# Shaping a minibinder for a bacterial ArsR-type protein

The target is a bacterial HTH arsR-type domain-containing protein.

Target sequence: MRDSGSVRVEDLAELSEAECEMLEECKALANRTRLQILHWLKEPHANFAELEQDSAELGVCVGLIQRRAGTSASTISAHLAVLQRAGFLIATRRGQWTYYRRDEARIRHFTDRLHRVL

Starting minibinder: MKTVLEKAKEIAYKKVQEAIDNDLSVEAKISTFVEIAELIVEEYGEDNEEKIDRTFDKTIVYMFKLYKIKLKKKEKQ

A model of the two together, with the target as the first chain:
Amino acid sequence: MRDSGSVRVEDLAELSEAECEMLEECKALANRTRLQILHWLKEPHANFAELEQDSAELGVCVGLIQRRAGTSASTISAHLAVLQRAGFLIATRRGQWTYYRRDEARIRHFTDRLHRVL
Amino acid sequence: MKTVLEKAKEIAYKKVQEAIDNDLSVEAKISTFVEIAELIVEEYGEDNEEKIDRTFDKTIVYMFKLYKIKLKKKEKQ
């Protein structure tokens, strides 16, 4: 640490509860794949060619998301779990499939807060 | 020699100033988190998950505090 004028982490330790909650949300969004997933789920019919009509109400199944992304199933499942834990996705199980859709109210709440802070 | 944290904070400082000066969209602000995370991952290597996570947290905390300070200054004119 050569720059004595720099703000140190200790000097920033006094976050509000709201800022701490936002940190976790920012962490969930700090990945290109996770942002891309959120983008695709914004318009499922445009972004997933084999999406059935009743599936659109539940969202998009993990398999379609994985194929669109072109990565492993375990990688996609981990990304979806991170986004769900942060509150941005809603998971619905039907049989052996899990469907994901955006929680638009929670996303809007976050973006409103982010606009005021940053 | 700059640490990874110092490099990440430099990006954060520039981006906070730009966001305030240009009233950047929420999407532009979110893309900053990706840029910071990618720098940190490149510097440490993907296998250093704990270091990456801690450095990212510290950098985002720094951004929040910087923005709060600079926003107060702008409001006072």

Every structure and outcome here comes from computational prediction, and none from an assay.

## Helix 3 and the binder's periphery

Problem: Which better describes the V61->L variant: a stronger predicted binder than the parent sequence (the best design so far, here the start), or a weaker one?

Solution: Neither; it is modelled as equivalent, so the parent stays. On binder helix 3, valine rests against target L12 and L15. Leucine keeps only L15, so its extra carbon brings no evident benefit.

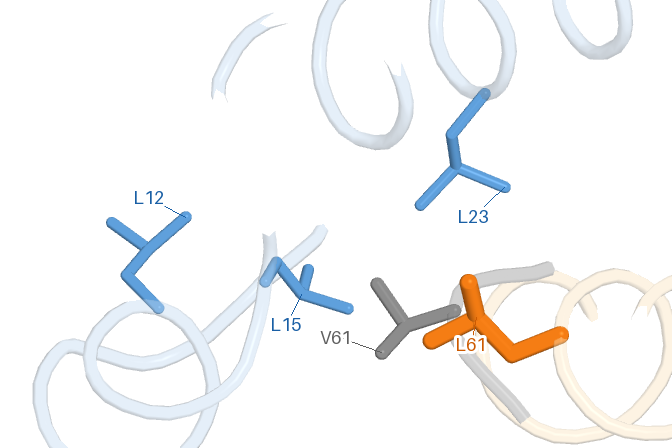
V61->L beside target L12, L15 and L23, with the old side chain gray, the new one orange and target residues blue. In every panel, a dashed line is a polar contact in that particular model; some don't hold up in repeat predictions, and the text doesn't count them.

Problem: Does E10->D improve predicted binding?

Solution: No, it stays about the same. Neither acid makes steady contact with the target from binder helix 1, which probably explains why shortening the side chain matters little.

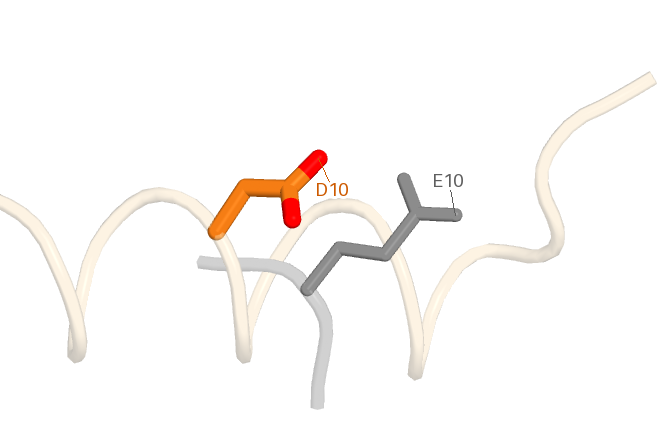
E10->D, with no target residue near enough to draw.

Problem: Does K65->Y leave predicted binding better or worse than the parent's?

Solution: Neither; it looks about equal. The helix 3 lysine only grazes target L12 and E14, and tyrosine finds no steady partner, so little is lost or gained.

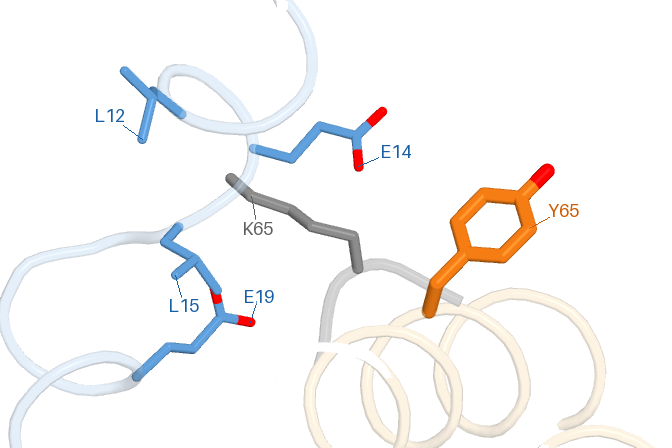
K65->Y near target L12, E14, L15 and E19.

## Where helices 2 and 3 meet the target

Problem: Is V34->G bad news for predicted binding?

Solution: Yes, very bad. On binder helix 2, valine nestles against target A30, R32 and L35. Glycine hardly reaches A30 and L35, and the binder shifts. Removing the side chain likely leaves a gap, and glycine also tends to destabilize helices.

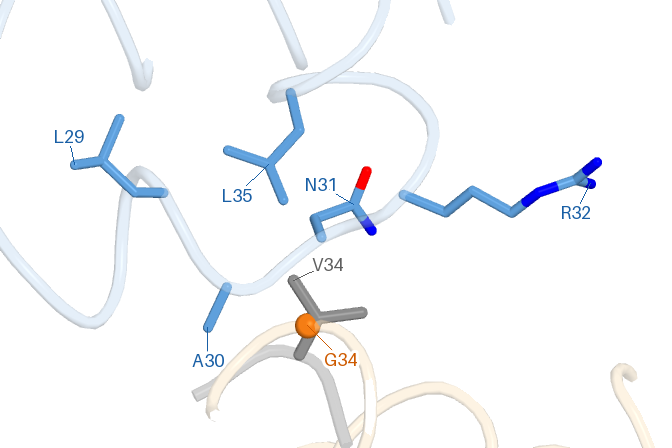
V34->G among target L29, A30, N31, R32 and L35.

Problem: Is V26->R a stronger or a weaker predicted binder than the parent?

Solution: A weaker one. The helix 2 valine lies against target T111 and H115. Arginine keeps T111, loses H115 and forms a salt bridge with target D112. The new charge pair apparently cannot make up for replacing a compact nonpolar group with a long, flexible one.

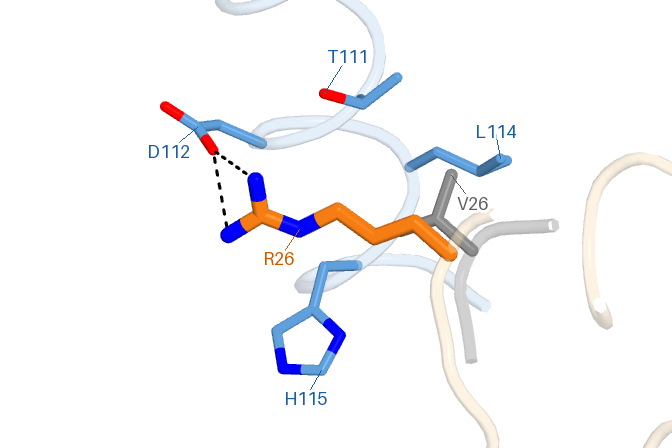
V26->R beside target T111, D112, L114 and H115.

Problem: Does F56->I make the binder bind better in the model?

Solution: No, it binds worse. The helix 3 phenylalanine covers target K27 and A30, whereas isoleucine holds no steady contact and the binder repositions. Both are hydrophobic, so the ring's reach and flat shape seem to matter.

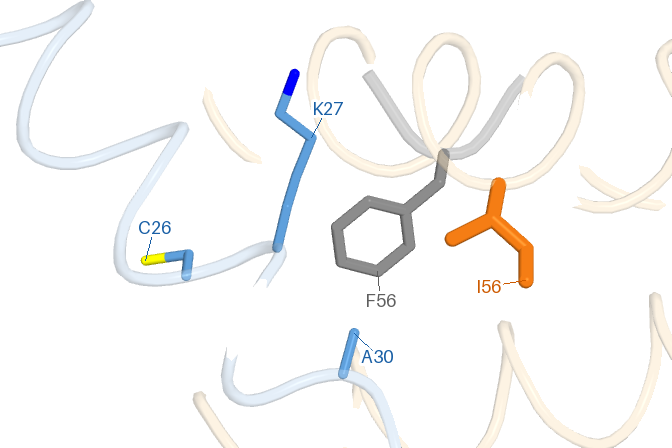
F56->I facing target C26, K27 and A30.

Problem: Does K65->R leave predicted binding better or worse?

Solution: Better, and this variant becomes the parent sequence. Where lysine only brushed target L12 and E14, arginine forms a salt bridge with target E19, taking over from binder K68. The charge is unchanged, so the gain plausibly comes from arginine's reach and its broad, hydrogen-bonding guanidinium group.

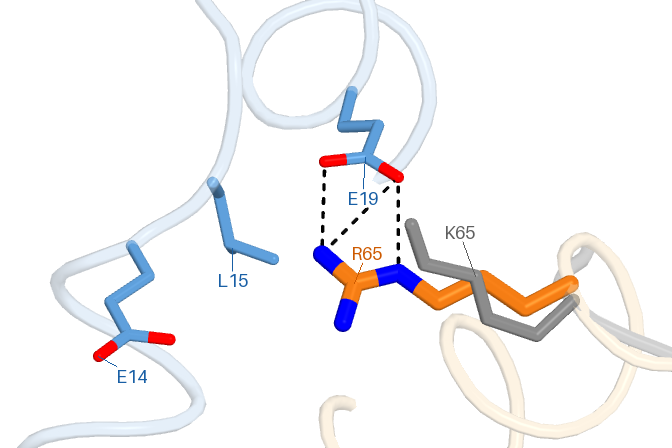
K65->R beside target E14, L15 and E19.

Problem: Is F56->E bad news for predicted binding?

Solution: Yes, and by a wide margin. In the new parent, the ring lies across target C26, K27 and A30. Glutamate might seem a natural partner for K27, but it scarcely touches it, and the binder shifts. As with isoleucine, losing the ring probably hurts, and a charge suits this patch even less.

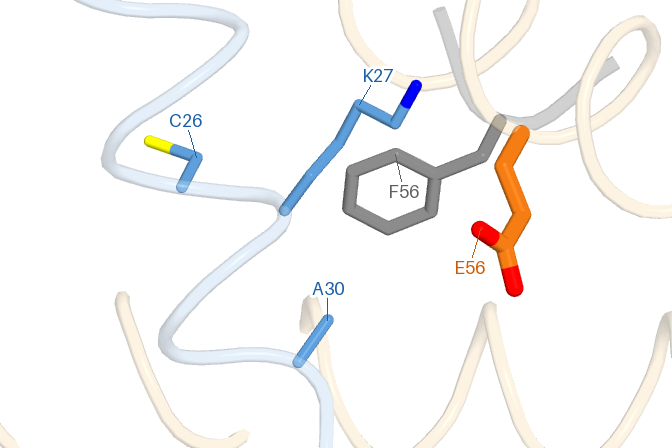
F56->E facing target C26, K27 and A30.

Problem: Is F33->Y a stronger or a weaker predicted binder than the parent?

Solution: Neither; it is equivalent, and phenylalanine stays. This helix 2 ring sits against target C26, A30 and L114. Tyrosine trades A30 for target L118 and hydrogen-bonds to that residue's backbone, while binder K29 loses its own bond there. The exchange may simply cancel out.

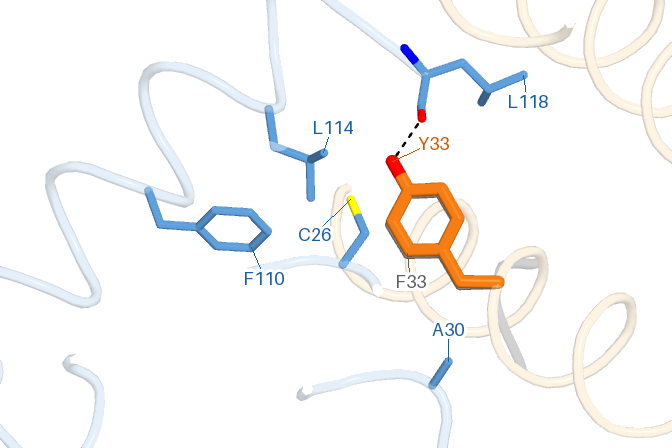
F33->Y among target C26, A30, F110, L114 and L118.

## Helix 1 at the edge of the interface

Problem: Does K9->L improve predicted binding?

Solution: Yes, it goes up, and the parent sequence now carries K9->L + K65->R. The contacts do not explain the gain: on binder helix 1, lysine just grazes target V7, and leucine just grazes target V9. Leucine might steady the binder's fold, but that is a guess.

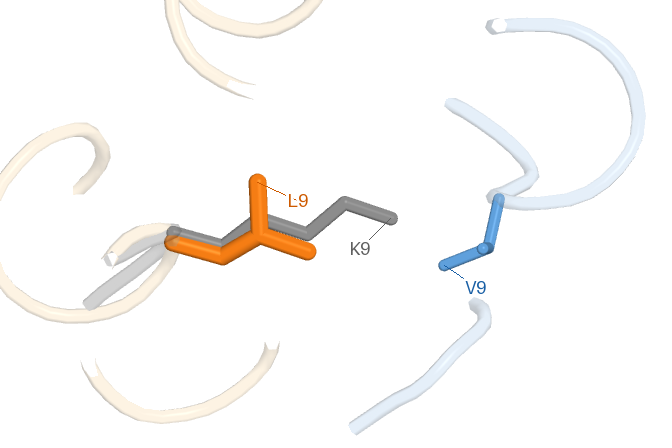
K9->L near target V9.

## The hydrophobic center

Problem: Does I30->E leave predicted binding better or worse?

Solution: Much worse. From binder helix 2, isoleucine meets target L29 and L35. Glutamate retains only L35, and binder K29 loses its hydrogen bond to the target L118 backbone. Burying a carboxylate against leucines, which cannot replace the water around it, is the likely cost.

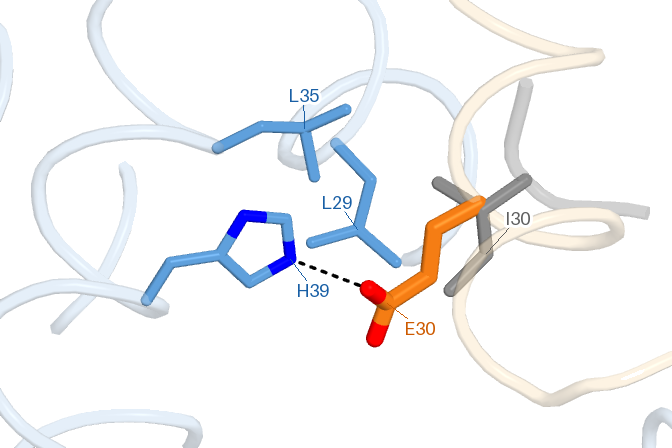
I30->E beside target L29, L35 and H39.

Problem: Is F64->N bad news for predicted binding?

Solution: Yes, very bad. The helix 3 phenylalanine fills a hydrophobic pocket lined by target M22, C26, L114, V117 and L118. With small, polar asparagine, the binder can no longer be placed reliably, so its new contacts are unknown. This suggests that the ring anchors the complex.

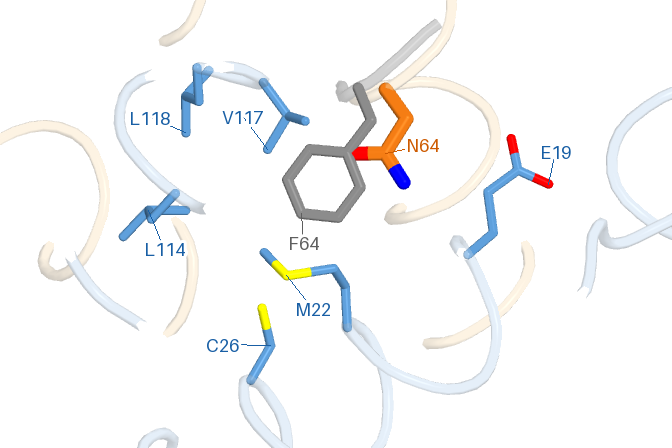
F64->N laid onto the parent's pose, among target M22, C26, L114, V117 and L118.

Problem: Is F64->Y a stronger or a weaker predicted binder than the parent?

Solution: A weaker one. Tyrosine keeps target M22 and V117 and touches target E19, but gives up C26, L114 and L118 in the pocket. Its hydroxyl seems to stop the ring from settling in as phenylalanine does. Like asparagine, it brings polarity to a site that appears to favor none.

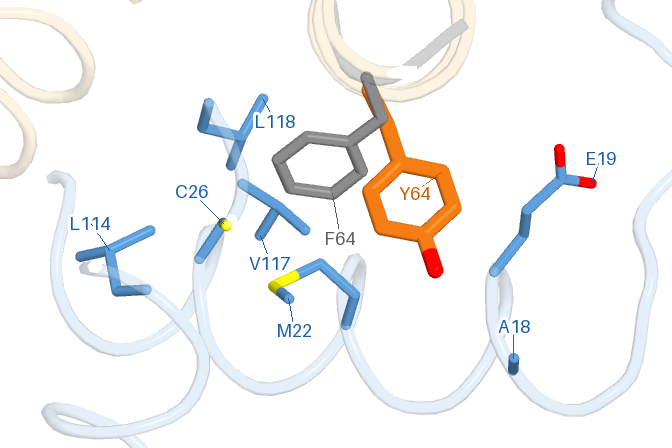
F64->Y among target E19, M22, C26, L114, V117 and L118.

## Around the aromatic contacts

Problem: Does E38->D improve predicted binding?

Solution: No, it stays about the same. On binder helix 2, glutamate both leans on target R32 and pairs with its charge. The shorter aspartate keeps just the salt bridge, which appears to be enough.

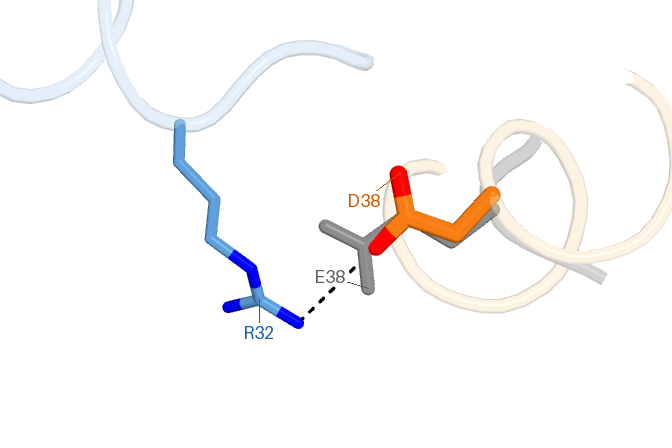
E38->D beside target R32.

Problem: Does V61->H leave predicted binding better or worse?

Solution: Worse. In this parent, binder V61 contacts target L15 and L23. Histidine swaps L23 for target L12 and hydrogen-bonds to the backbone of target A13. Since leucine is tolerated here, a polar ring probably fits this leucine-rich surface less well than an aliphatic side chain, despite the added bond.

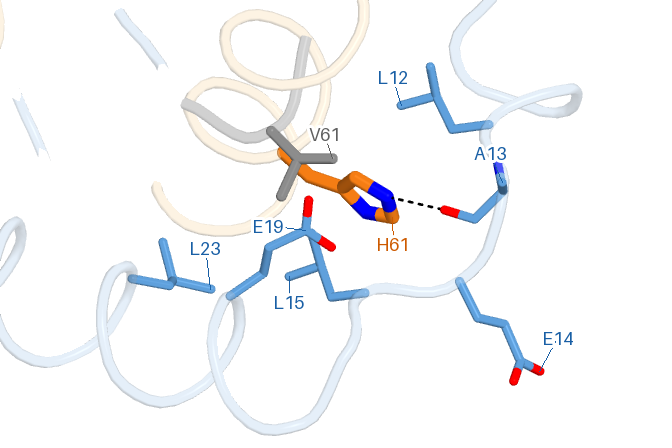
V61->H among target L12, A13, L15 and L23.

Problem: Is F33->M bad news for predicted binding?

Solution: Yes, it is. Binder F33 now spans target C26, A30, L114 and L118, while methionine holds only C26. A slim, flexible chain apparently cannot cover the surface that phenylalanine or tyrosine does.

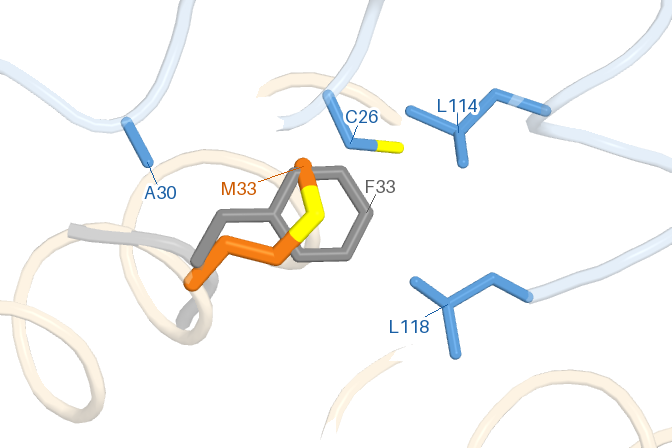
F33->M among target C26, A30, L114 and L118.

Problem: Is F33->W a stronger or a weaker predicted binder than the parent?

Solution: A far weaker one. Tryptophan keeps target C26 and L114 but loses A30 and L118, and nearby binder I30 comes away from target L35. The double ring is probably too bulky for a space that suits a single six-membered ring.

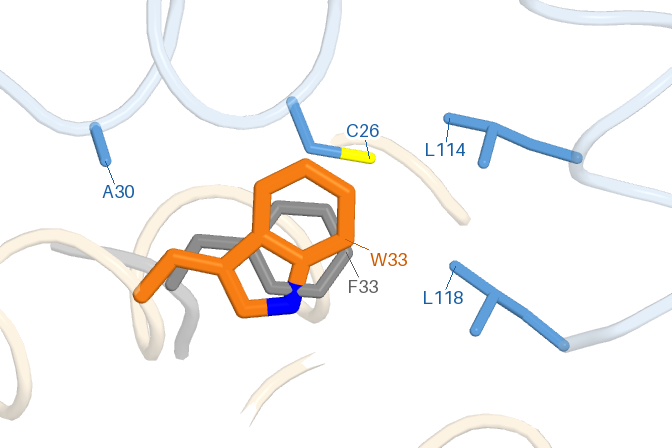
F33->W among target C26, A30, L114 and L118.

## The C-terminal part of helix 3

Problem: Does Y67->H improve predicted binding?

Solution: No, it stays about level, so tyrosine remains. Both rings rest on V117 and L118 at the target's C-terminus, and histidine also hydrogen-bonds to their backbone. Such bonds may add little because water can serve the same groups.

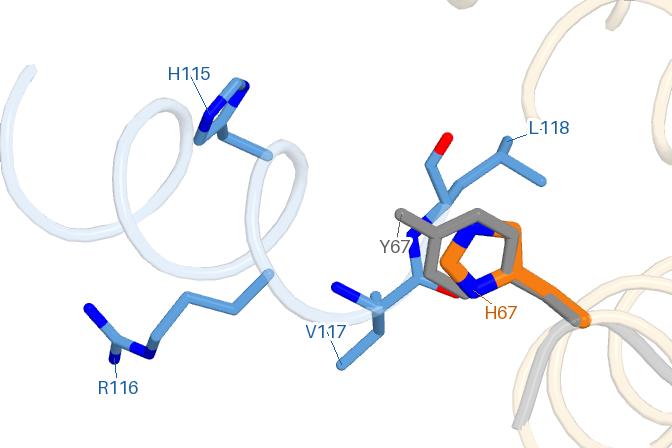
Y67->H beside target H115, R116, V117 and L118.

Problem: Does R65->S leave predicted binding better or worse?

Solution: Much worse. In this parent, binder R65 lies against target V7, hydrogen-bonds to the backbone of target D11 and E14, and pairs with target E19. Serine only skims target L12 and A13. Binder K68 resumes its salt bridge with E19 without rescuing the variant, suggesting that arginine's wider network matters.

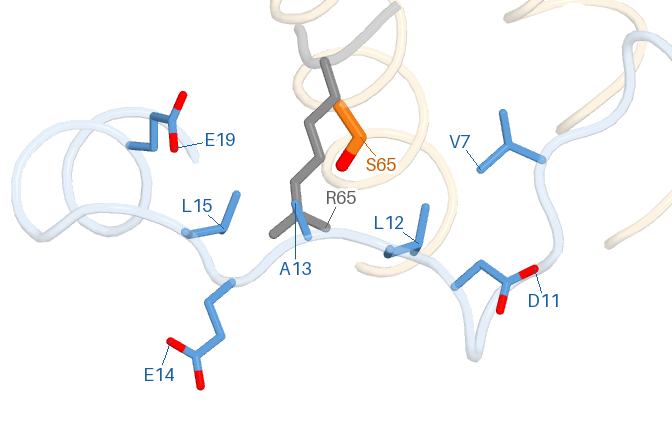
R65->S among target V7, D11, L12, A13, E14 and E19.

## The resulting complex

The best design overall is K9->L + K65->R. It is predicted to bind far better than the start, with a confidently modelled interface.

Final sequence: MKTVLEKALEIAYKKVQEAIDNDLSVEAKISTFVEIAELIVEEYGEDNEEKIDRTFDKTIVYMFRLYKIKLKKKEKQ

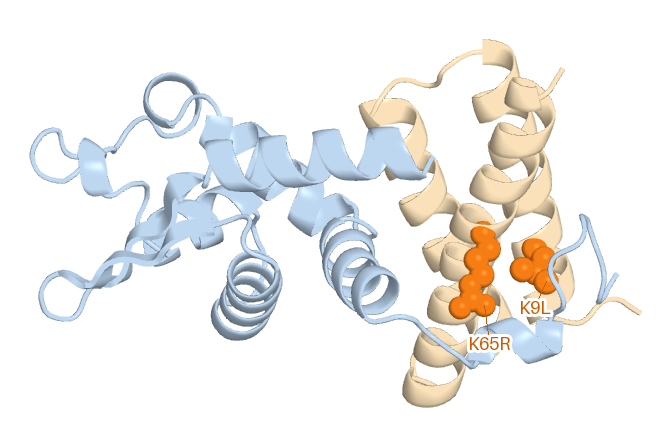
The whole final complex, with the target pale blue, the binder pale orange and the K9->L + K65->R side chains as orange spheres.

## What this target wants from a binder

The predictions favor a hydrophobic face on binder helices 2 and 3, built around three well-fitted rings. Binder F64 fills the pocket formed by target M22, C26, L114, V117 and L118, and binder F56 covers target C26, K27 and A30. Binder position 33 takes phenylalanine or tyrosine against target C26 and L114. Around them, compact nonpolar side chains are favored: V26, I30, V34, and valine or leucine at 61.

Among charged residues, the predictions favor arginine at binder position 65, reaching target E19 and the nearby backbone. Either acid at binder 38 serves target R32, and either tyrosine or histidine at binder 67 serves the target's C-terminus. Binder D53 and D57 pair with target K27, though neither is tested. Leucine is preferred to lysine at binder 9, for reasons that remain unclear.

The predictions argue against charges at binder positions 26, 30 and 56, polar groups at 61 and 64, glycine at 34 and serine at 65. They also disfavor losing the ring at 33 or 56, or enlarging it to tryptophan at 33. In these variants, a new hydrogen bond or salt bridge never improves predicted binding when it comes at the expense of a good hydrophobic fit.